# Minibinder substitutions against a Rhizophagus irregularis Crinkler protein

The target was the Crinkler effector protein N-terminal domain-containing protein from Rhizophagus irregularis.

Target sequence: MSEVTISGMTINLWLLFHEIVIFRVTIGTDNRISELKKVIKKAREPEFDNFTPDRLKLLKLKNPVDDEHISDVQNLNLQGNEDENDDVSLMKDMRKIVTYWPENQAPSEDLIHIIVEAPDLSGESKI

Starting binder sequence: SLPTKEAIKEEFRRRLRAQGLLGPGAPAEDIRVLERAIDYYASYIRQYLRRKGPDDYERQIAQIVDILKGAFRRRVRAAQ

This is the structural model for those sequences.
């Protein structure tokens, strides 16, 4: 698998999967969300191998949480019809990382900033 | 032959109960979180085995149980 080249200023992001699995990835501020999804799949190999990176849904938390407050995530509105609500912003593939964390708003390395949602694998057939 | 999704979910439950999770008196919130994860990982394992064949079933189940056990125990300690 071809690896993603870090572009721009390097940042570290903590992510949360299924309200309990915390992991960290490294990405550049000039990289795009599509590249971040490739990095996420690589970081969790092989558990995300059954789908292409674009099937990942990344939600930026407007109020990041630390690892002692992971349960606060269950109170958030993550299932809205819009790309953004009071709790989260949908991270879009063509946008750069810096769109979500401008230079004067660098993400804290002590907090979880992104909720990861994988596609529903039930009923998926071969291919 | 390939185990059903429900068979894999029940195997996850058996192993997690053996690790002191999902037992009698487990908080409902903890049960909900683990069941959501079990549902995803059971589908993952079934598709993995469909692509790669059934020989790796034990290793895959054991690996995911270890992930869930570690992550869940971290979550419990943080909540205290």
């Amino acid at each position: 698998m071809s690896e993603v080249t870090i572009s721009g200023m390097t940042i570290n992001l903590w992510l949360l999967f299924h309200e309990i699995v915390i992991f960290r990835v490294t990405i550049g501020t000039d990289n795009r969300i599509s590249e971040l999804k490739k990095v996420i799949k690589k970081a969790r190999e092989p558990e995300f191998d059954n789908f292409t990176p674009d099937r990942l849904k990344l939600l930026k938390l407007k109020n990041p949480v630390d690892d002692e407050h992971i349960s606060d995530v269950q109170n958030l509105n993550l299932q809205g019809n819009e790309d953004e609500n009071d709790d989260v912003s949908l991270m879009k593939d063509m946008r750069k990382i810096v769109t979500y964390w401008p230079e004067n708003q660098a993400p804290s390395e002590d907090l979880i900033h992104i909720i990861v949602e994988a596609p529903d694998l039930s009923g998926e057939s071969k291919i | 032959s390939l185990p059903t999704k429900e068979a894999i979910k029940e195997e996850f439950r058996r192993r997690l109960r053996a690790q002191g999770l999902l037992g009698p008196g487990a908080p409902a919130e903890d049960i909900r979180v683990l069941e959501r994860a079990i549902d995803y990982y059971a589908s993952y394992i079934r598709q993995y085995l469909r692509r790669k064949g059934p020989d790796d079933y034990e290793r895959q189940i054991a690996q995911i149980v270890d992930i869930l056990k570690g992550a869940f125990r971290r979550r419990v300690r943080a909540a205290q």

All structures and binding changes described here were computed by structure prediction, not measured.

## V33->K + R50->N + R75->L

V33->K + R50->N + R75->L was predicted to be deleterious, so the starting design remained the baseline. Binder V33 in helix 2 had rested against target E19 and I20, R75 in helix 3 had also met I20, and R50 had only grazed target S125. Lysine may have suited the hydrophobic I20 less well than valine, but the mutant could not be placed reliably on the target.

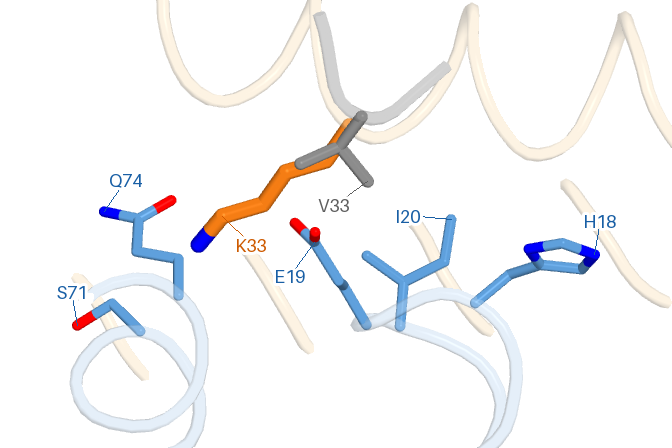
V33->K near target H18, E19, I20, S71 and Q74, with the old side chain gray, the new one orange and target residues blue. Only one of the repeated predictions is pictured each time, with dashes for its possible hydrogen bonds; a bond that most other predictions lack is treated as absent in the text.

## R36->A + A71->V

R36->A + A71->V gave a poorer predicted binder and was dropped. Alanine could not replace the salt bridge from helix 2 residue R36 to target E19. In helix 3, A71 had fitted against target I20 and V21, where a branched valine may have been too bulky. The mutant's binding mode was uncertain, leaving the cause unresolved.

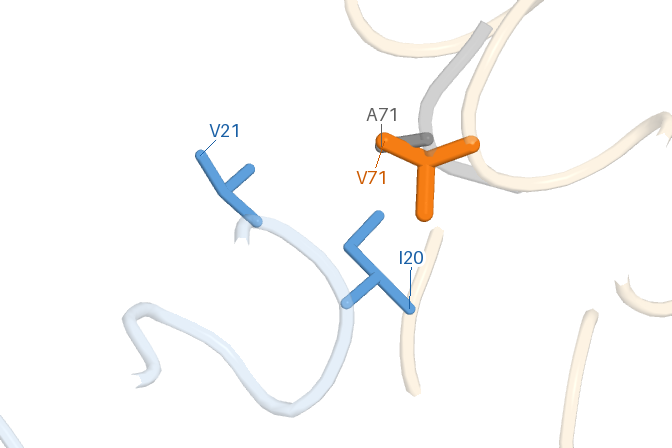
A71->V beside target I20 and V21, with the mutant superimposed on the baseline pose.

## Y40->W

Predicted affinity rose with Y40->W, which became the baseline. This helix 2 residue sat among target F17, H18, F48, A118 and L121. Tryptophan kept all those contacts, while the hydrogen bond to the target backbone moved from E47 to P119. The larger indole ring probably filled this mostly hydrophobic pocket more completely while still offering a hydrogen bond donor.

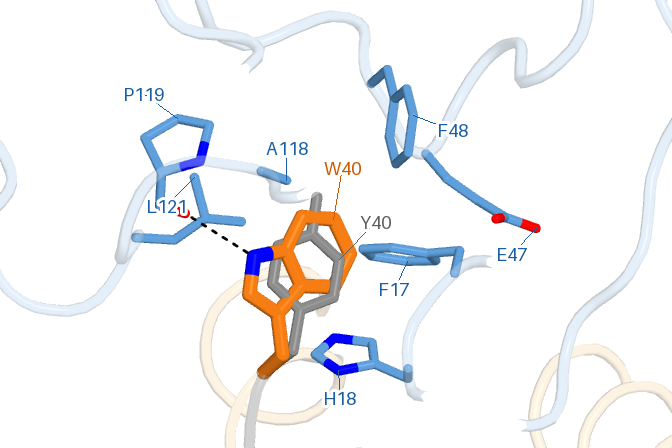
Y40->W among target F17, H18, E47, F48, A118, P119 and L121.

## Y44->L + A78->E

Y44->L + A78->E was a predicted loss and was not kept. Binder Y44, a helical turn from W40, had lain against target P46 and E47. Leucine touched E47 and L121 but left P46. Aromatic rings stack well on proline, so losing the ring may have mattered. Binder position 78 still contacted target E68, now with a potentially repulsive negative charge.

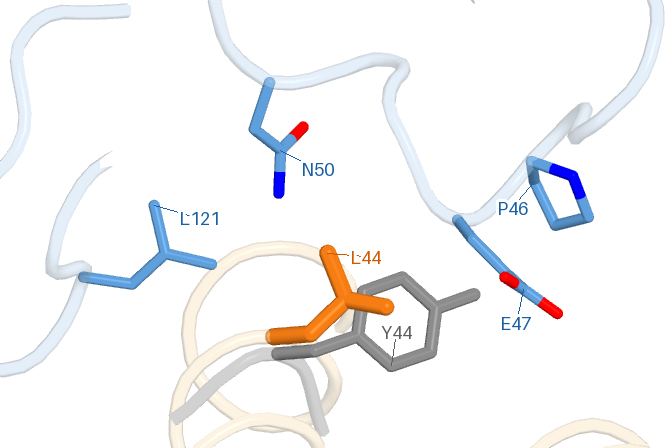
Y44->L near target P46, E47, N50 and L121.

## W40->Y + I67->F

Predicted affinity fell sharply with W40->Y + I67->F, and the baseline stood. Tyrosine returned the hydrogen bond to the backbone of target E47 and lost touch with L121. In helix 3, F67 met target V21 as isoleucine had. New contacts elsewhere, including a hydrogen bond from binder K5 to target S122, did not compensate. Removing tryptophan probably explained part of the loss, and the bulkier F67 may have added to it.

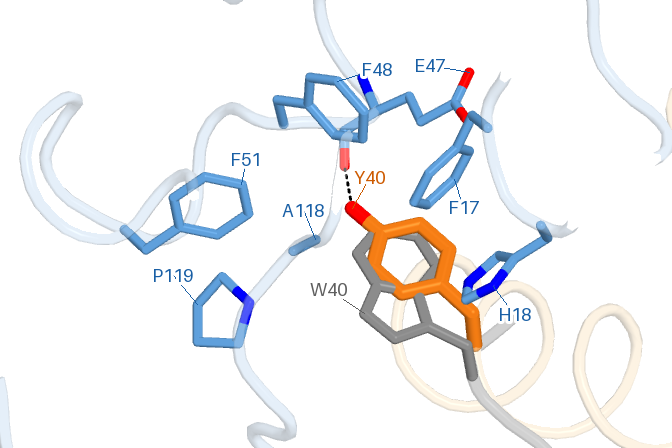
W40->Y among target F17, H18, E47, F48, F51, A118 and P119.

## Y41->F + Y44->R

Y41->F + Y44->R was predicted to be strongly deleterious and was discarded. Binder Y41 had touched target F17 and hydrogen-bonded to E47, a bond that a phenylalanine side chain cannot make. Arginine removed the aromatic ring that had covered target P46 and E47. This fitted a preference for a ring at binder position 44, although no dependable complex emerged to show the new contacts.

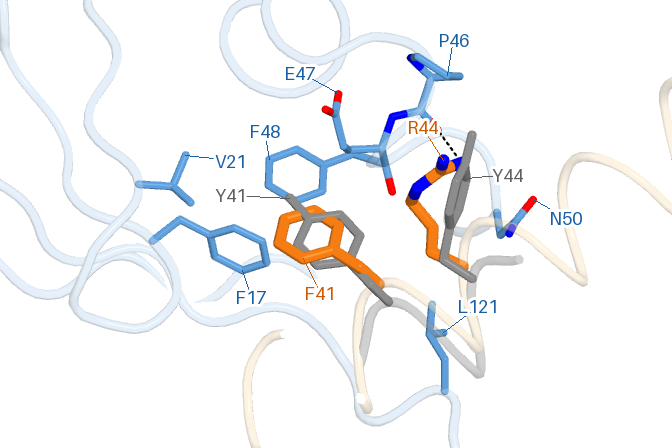
Y41->F + Y44->R near target F17, V21, P46, E47, F48, N50 and L121.

## F12->L + E29->N + W40->Y

F12->L + E29->N + W40->Y made a much poorer predicted binder and was set aside. Position 12 in helix 1 had no lasting target contact with either side chain. In helix 2, N29 hydrogen-bonded to target Q74, which glutamate had simply leaned against. Tyrosine again gave up the bond to the backbone of target P119. That reversion was the likeliest cause, though F12->L could have disturbed the binder's own packing.

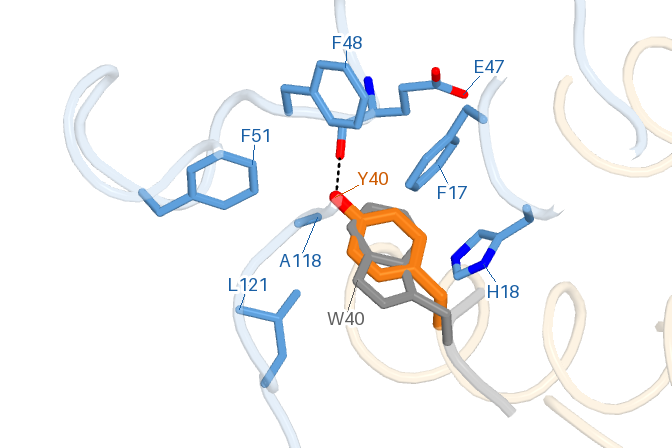
W40->Y surrounded by target F17, H18, E47, F48, F51, A118 and L121.

## D56->E

D56->E was predicted to be neutral and was not carried forward. Neither acid engaged the target consistently from this binder loop, which probably explained the tolerance. Elsewhere, binder E29 came close to the similarly charged target E19 without evident cost.

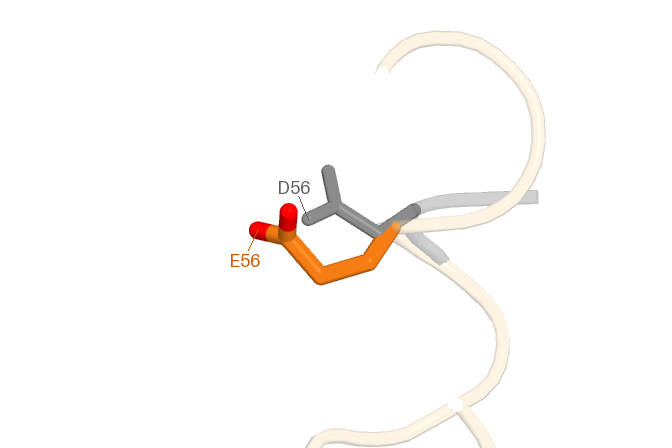
D56->E, with no target residue near enough to be shown.

## R36->A + I67->V + L68->R

R36->A + I67->V + L68->R produced a large predicted loss, leaving the baseline unchanged. It removed the arginine that paired with target E19 and shortened the side chain resting on target V21. It also put a charge in helix 3 where L68 had brushed target I20 and V21. Arginine may have been ill suited to those nonpolar surroundings, but the modelled pose was too uncertain to tell.

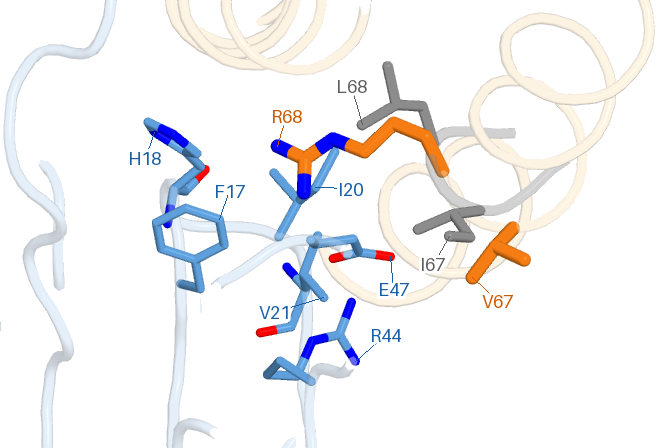
I67->V + L68->R overlaid on the baseline pose, near target F17, H18, I20, V21, R44 and E47.

## F72->W

F72->W left predicted affinity about the same and was not adopted. Phenylalanine in helix 3 had only skimmed target I20, whereas tryptophan settled against it. The closer contact brought no clear benefit, suggesting that extra bulk was worth less here than in the pocket around binder W40.

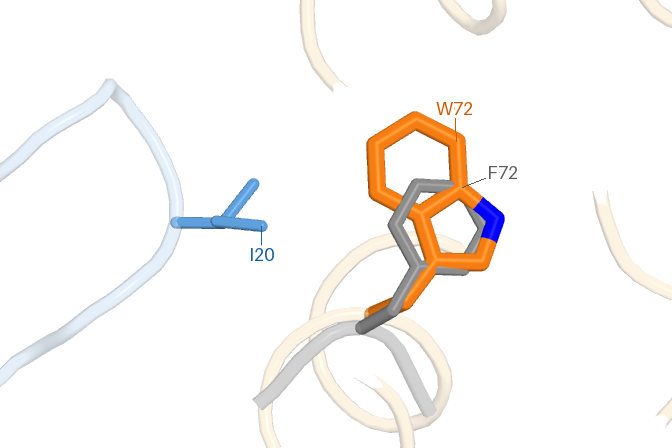
F72->W beside target I20.

## E29->N + Q63->H

E29->N + Q63->H was predicted to be beneficial and became the baseline. Binder N29 hydrogen-bonded to target Q74, replacing a packing contact. In helix 3, H63 formed a hydrogen bond to target E47, where glutamine had made no persistent contact. Binder W40 also gained contact with E47, and R75 bonded to the backbone of target E19. Better polar pairing plausibly helped, but neither substitution was tested alone.

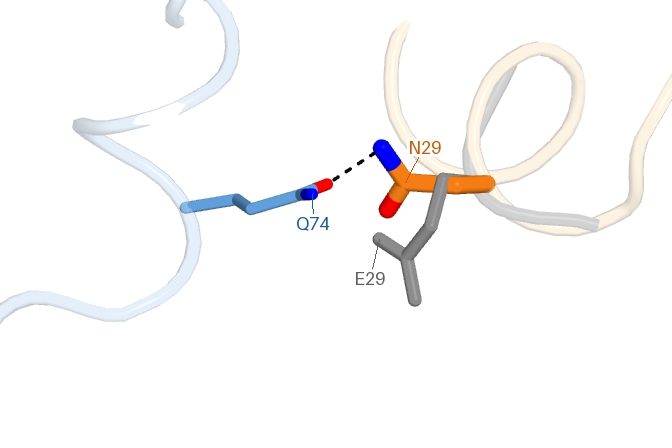
E29->N beside target Q74.

## N29->G + W40->Y + A78->E

With N29->G + W40->Y + A78->E, predicted affinity fell steeply, and the mutant was dropped. Glycine, which also tends to destabilize helices, lost the hydrogen bond to target Q74. Tyrosine once more bonded to the backbone of target E47 instead of P119. Binder E78 gained bonds to the backbone of target H69 and I70 but remained against the acidic E68. The added hydrogen bonds apparently could not offset the other changes.

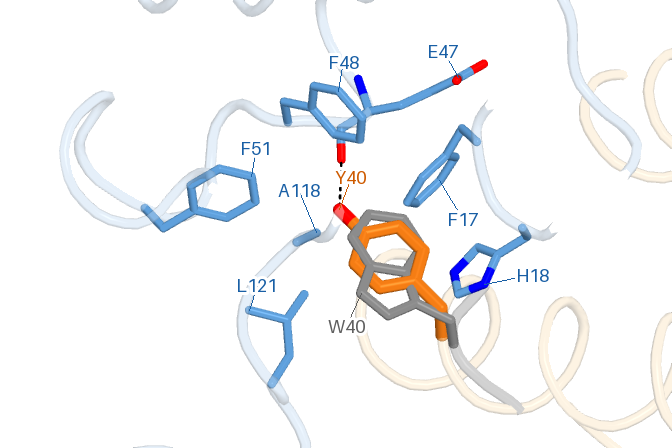
W40->Y with target F17, H18, E47, F48, F51, A118 and L121.

## R36->K + F72->M + V76->I

R36->K + F72->M + V76->I was a better predicted binder and took over as the baseline. Lysine lost the salt bridge to target E19 and scarcely reached H18, so that bridge was dispensable in this setting. In helix 3, M72 preserved the contact with target I20, and position 76 stayed off the interface. Elsewhere, binder W40, Q47 and R74 gained contacts with target F51, N50 and I22, respectively. The binder may have seated more snugly, though no single substitution could be credited.

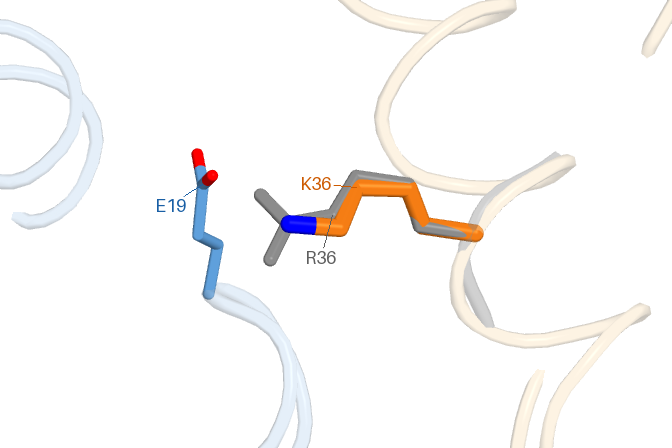
R36->K near target E19.

## P27->A + Y48->R

P27->A + Y48->R brought no appreciable predicted change, and the baseline was retained. Binder loop position 27 had no stable target contact before or after. In helix 2, arginine lay against target P46 as tyrosine had, suggesting that a long side chain could stand in for the ring there.

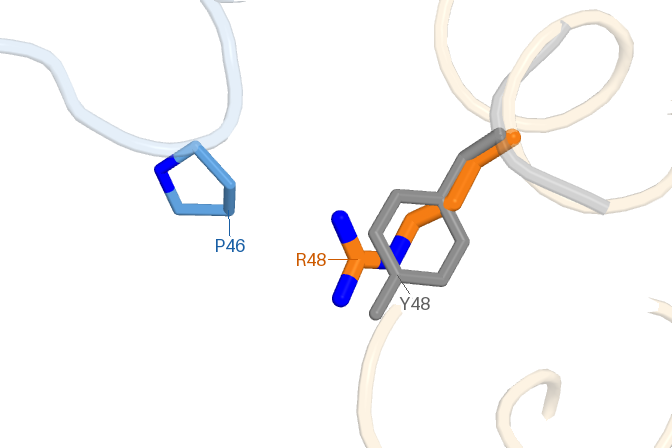
Y48->R beside target P46.

## N29->H + V33->S + H63->R

N29->H + V33->S + H63->R was predicted to be deleterious and was not kept. Histidine traded the hydrogen bond to target Q74 for contact with S71. Serine bonded to target E19 but left I20, while arginine touched target P46 and formed a salt bridge with E47. Binder K36 replaced R32 as the partner of target E19, and W40 lost target F51. The lost nonpolar packing may have outweighed the new polar contacts.

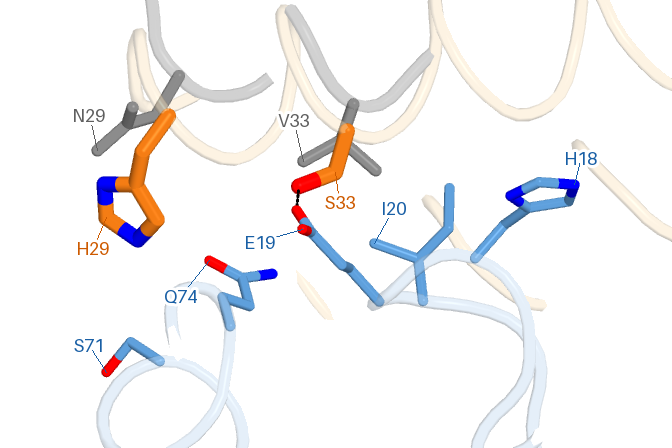
N29->H + V33->S near target H18, E19, I20, S71 and Q74.

## I31->T + Y41->E + I61->V

I31->T + Y41->E + I61->V yielded a predicted gain and became the baseline. Binder positions 31 and 61 made no regular target contact in either form. Y41 had rested on target F17 and E47, and glutamate left F17 and hydrogen-bonded to target H18. That bond may have helped, but E41 also sat close to the negative target E47, which lost its contacts with binder H63 and I64. The contacts did not fully explain the gain.

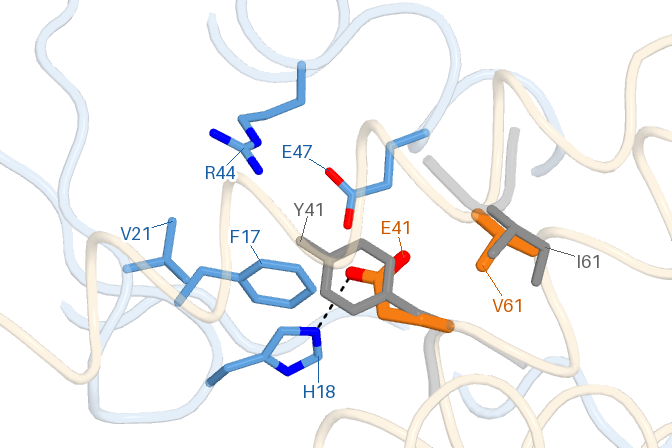
Y41->E + I61->V with target F17, H18, V21, R44 and E47.

## Final design: E29->N + I31->T + R36->K + Y40->W + Y41->E + I61->V + Q63->H + F72->M + V76->I

This last baseline was the best design overall, a far better predicted binder than the start, with a confidently modelled interface.

Final binder sequence: SLPTKEAIKEEFRRRLRAQGLLGPGAPANDTRVLEKAIDWEASYIRQYLRRKGPDDYERQVAHIVDILKGAMRRRIRAAQ

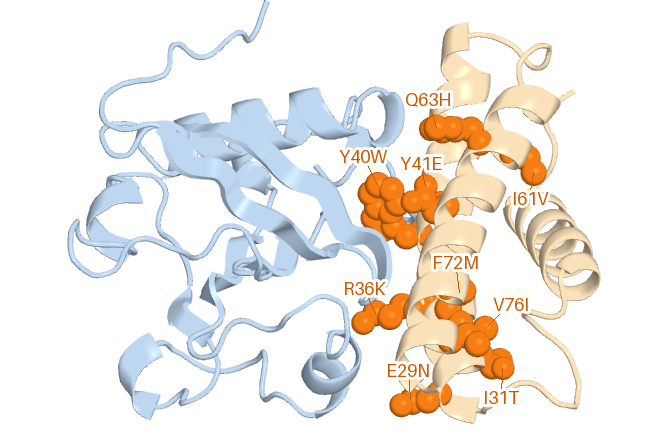
The final complex, with the target pale blue, the binder pale orange and side chains that differ from the start shown as orange spheres.

## What the predictions favored

The clearest preference was for tryptophan at binder position 40, in the pocket lined by target F17, H18, F48, F51, A118 and L121, with a hydrogen bond to the P119 backbone. It was the only substitution to give a predicted gain alone, and every mutant that reversed it fared far worse.

The other preferences were inferred mainly from combined substitutions. On binder helix 2, the predictions favored nonpolar V33 against target I20, aromatic Y44 over target P46 and E47, and hydrogen-bonding N29 and E41 facing target Q74 and H18. On helix 3, they favored nonpolar I67, small A71 and a hydrophobic residue at 72 along target I20 and V21.

Predicted losses accompanied polar or charged residues at binder position 33, alanine at 36, removal of the ring at 44, size changes at 67 or 71, arginine at 68, and glutamate at 78 beside target E68. Overall, the predictions favored a filled aromatic pocket and intact nonpolar packing, with polar contacts added around them.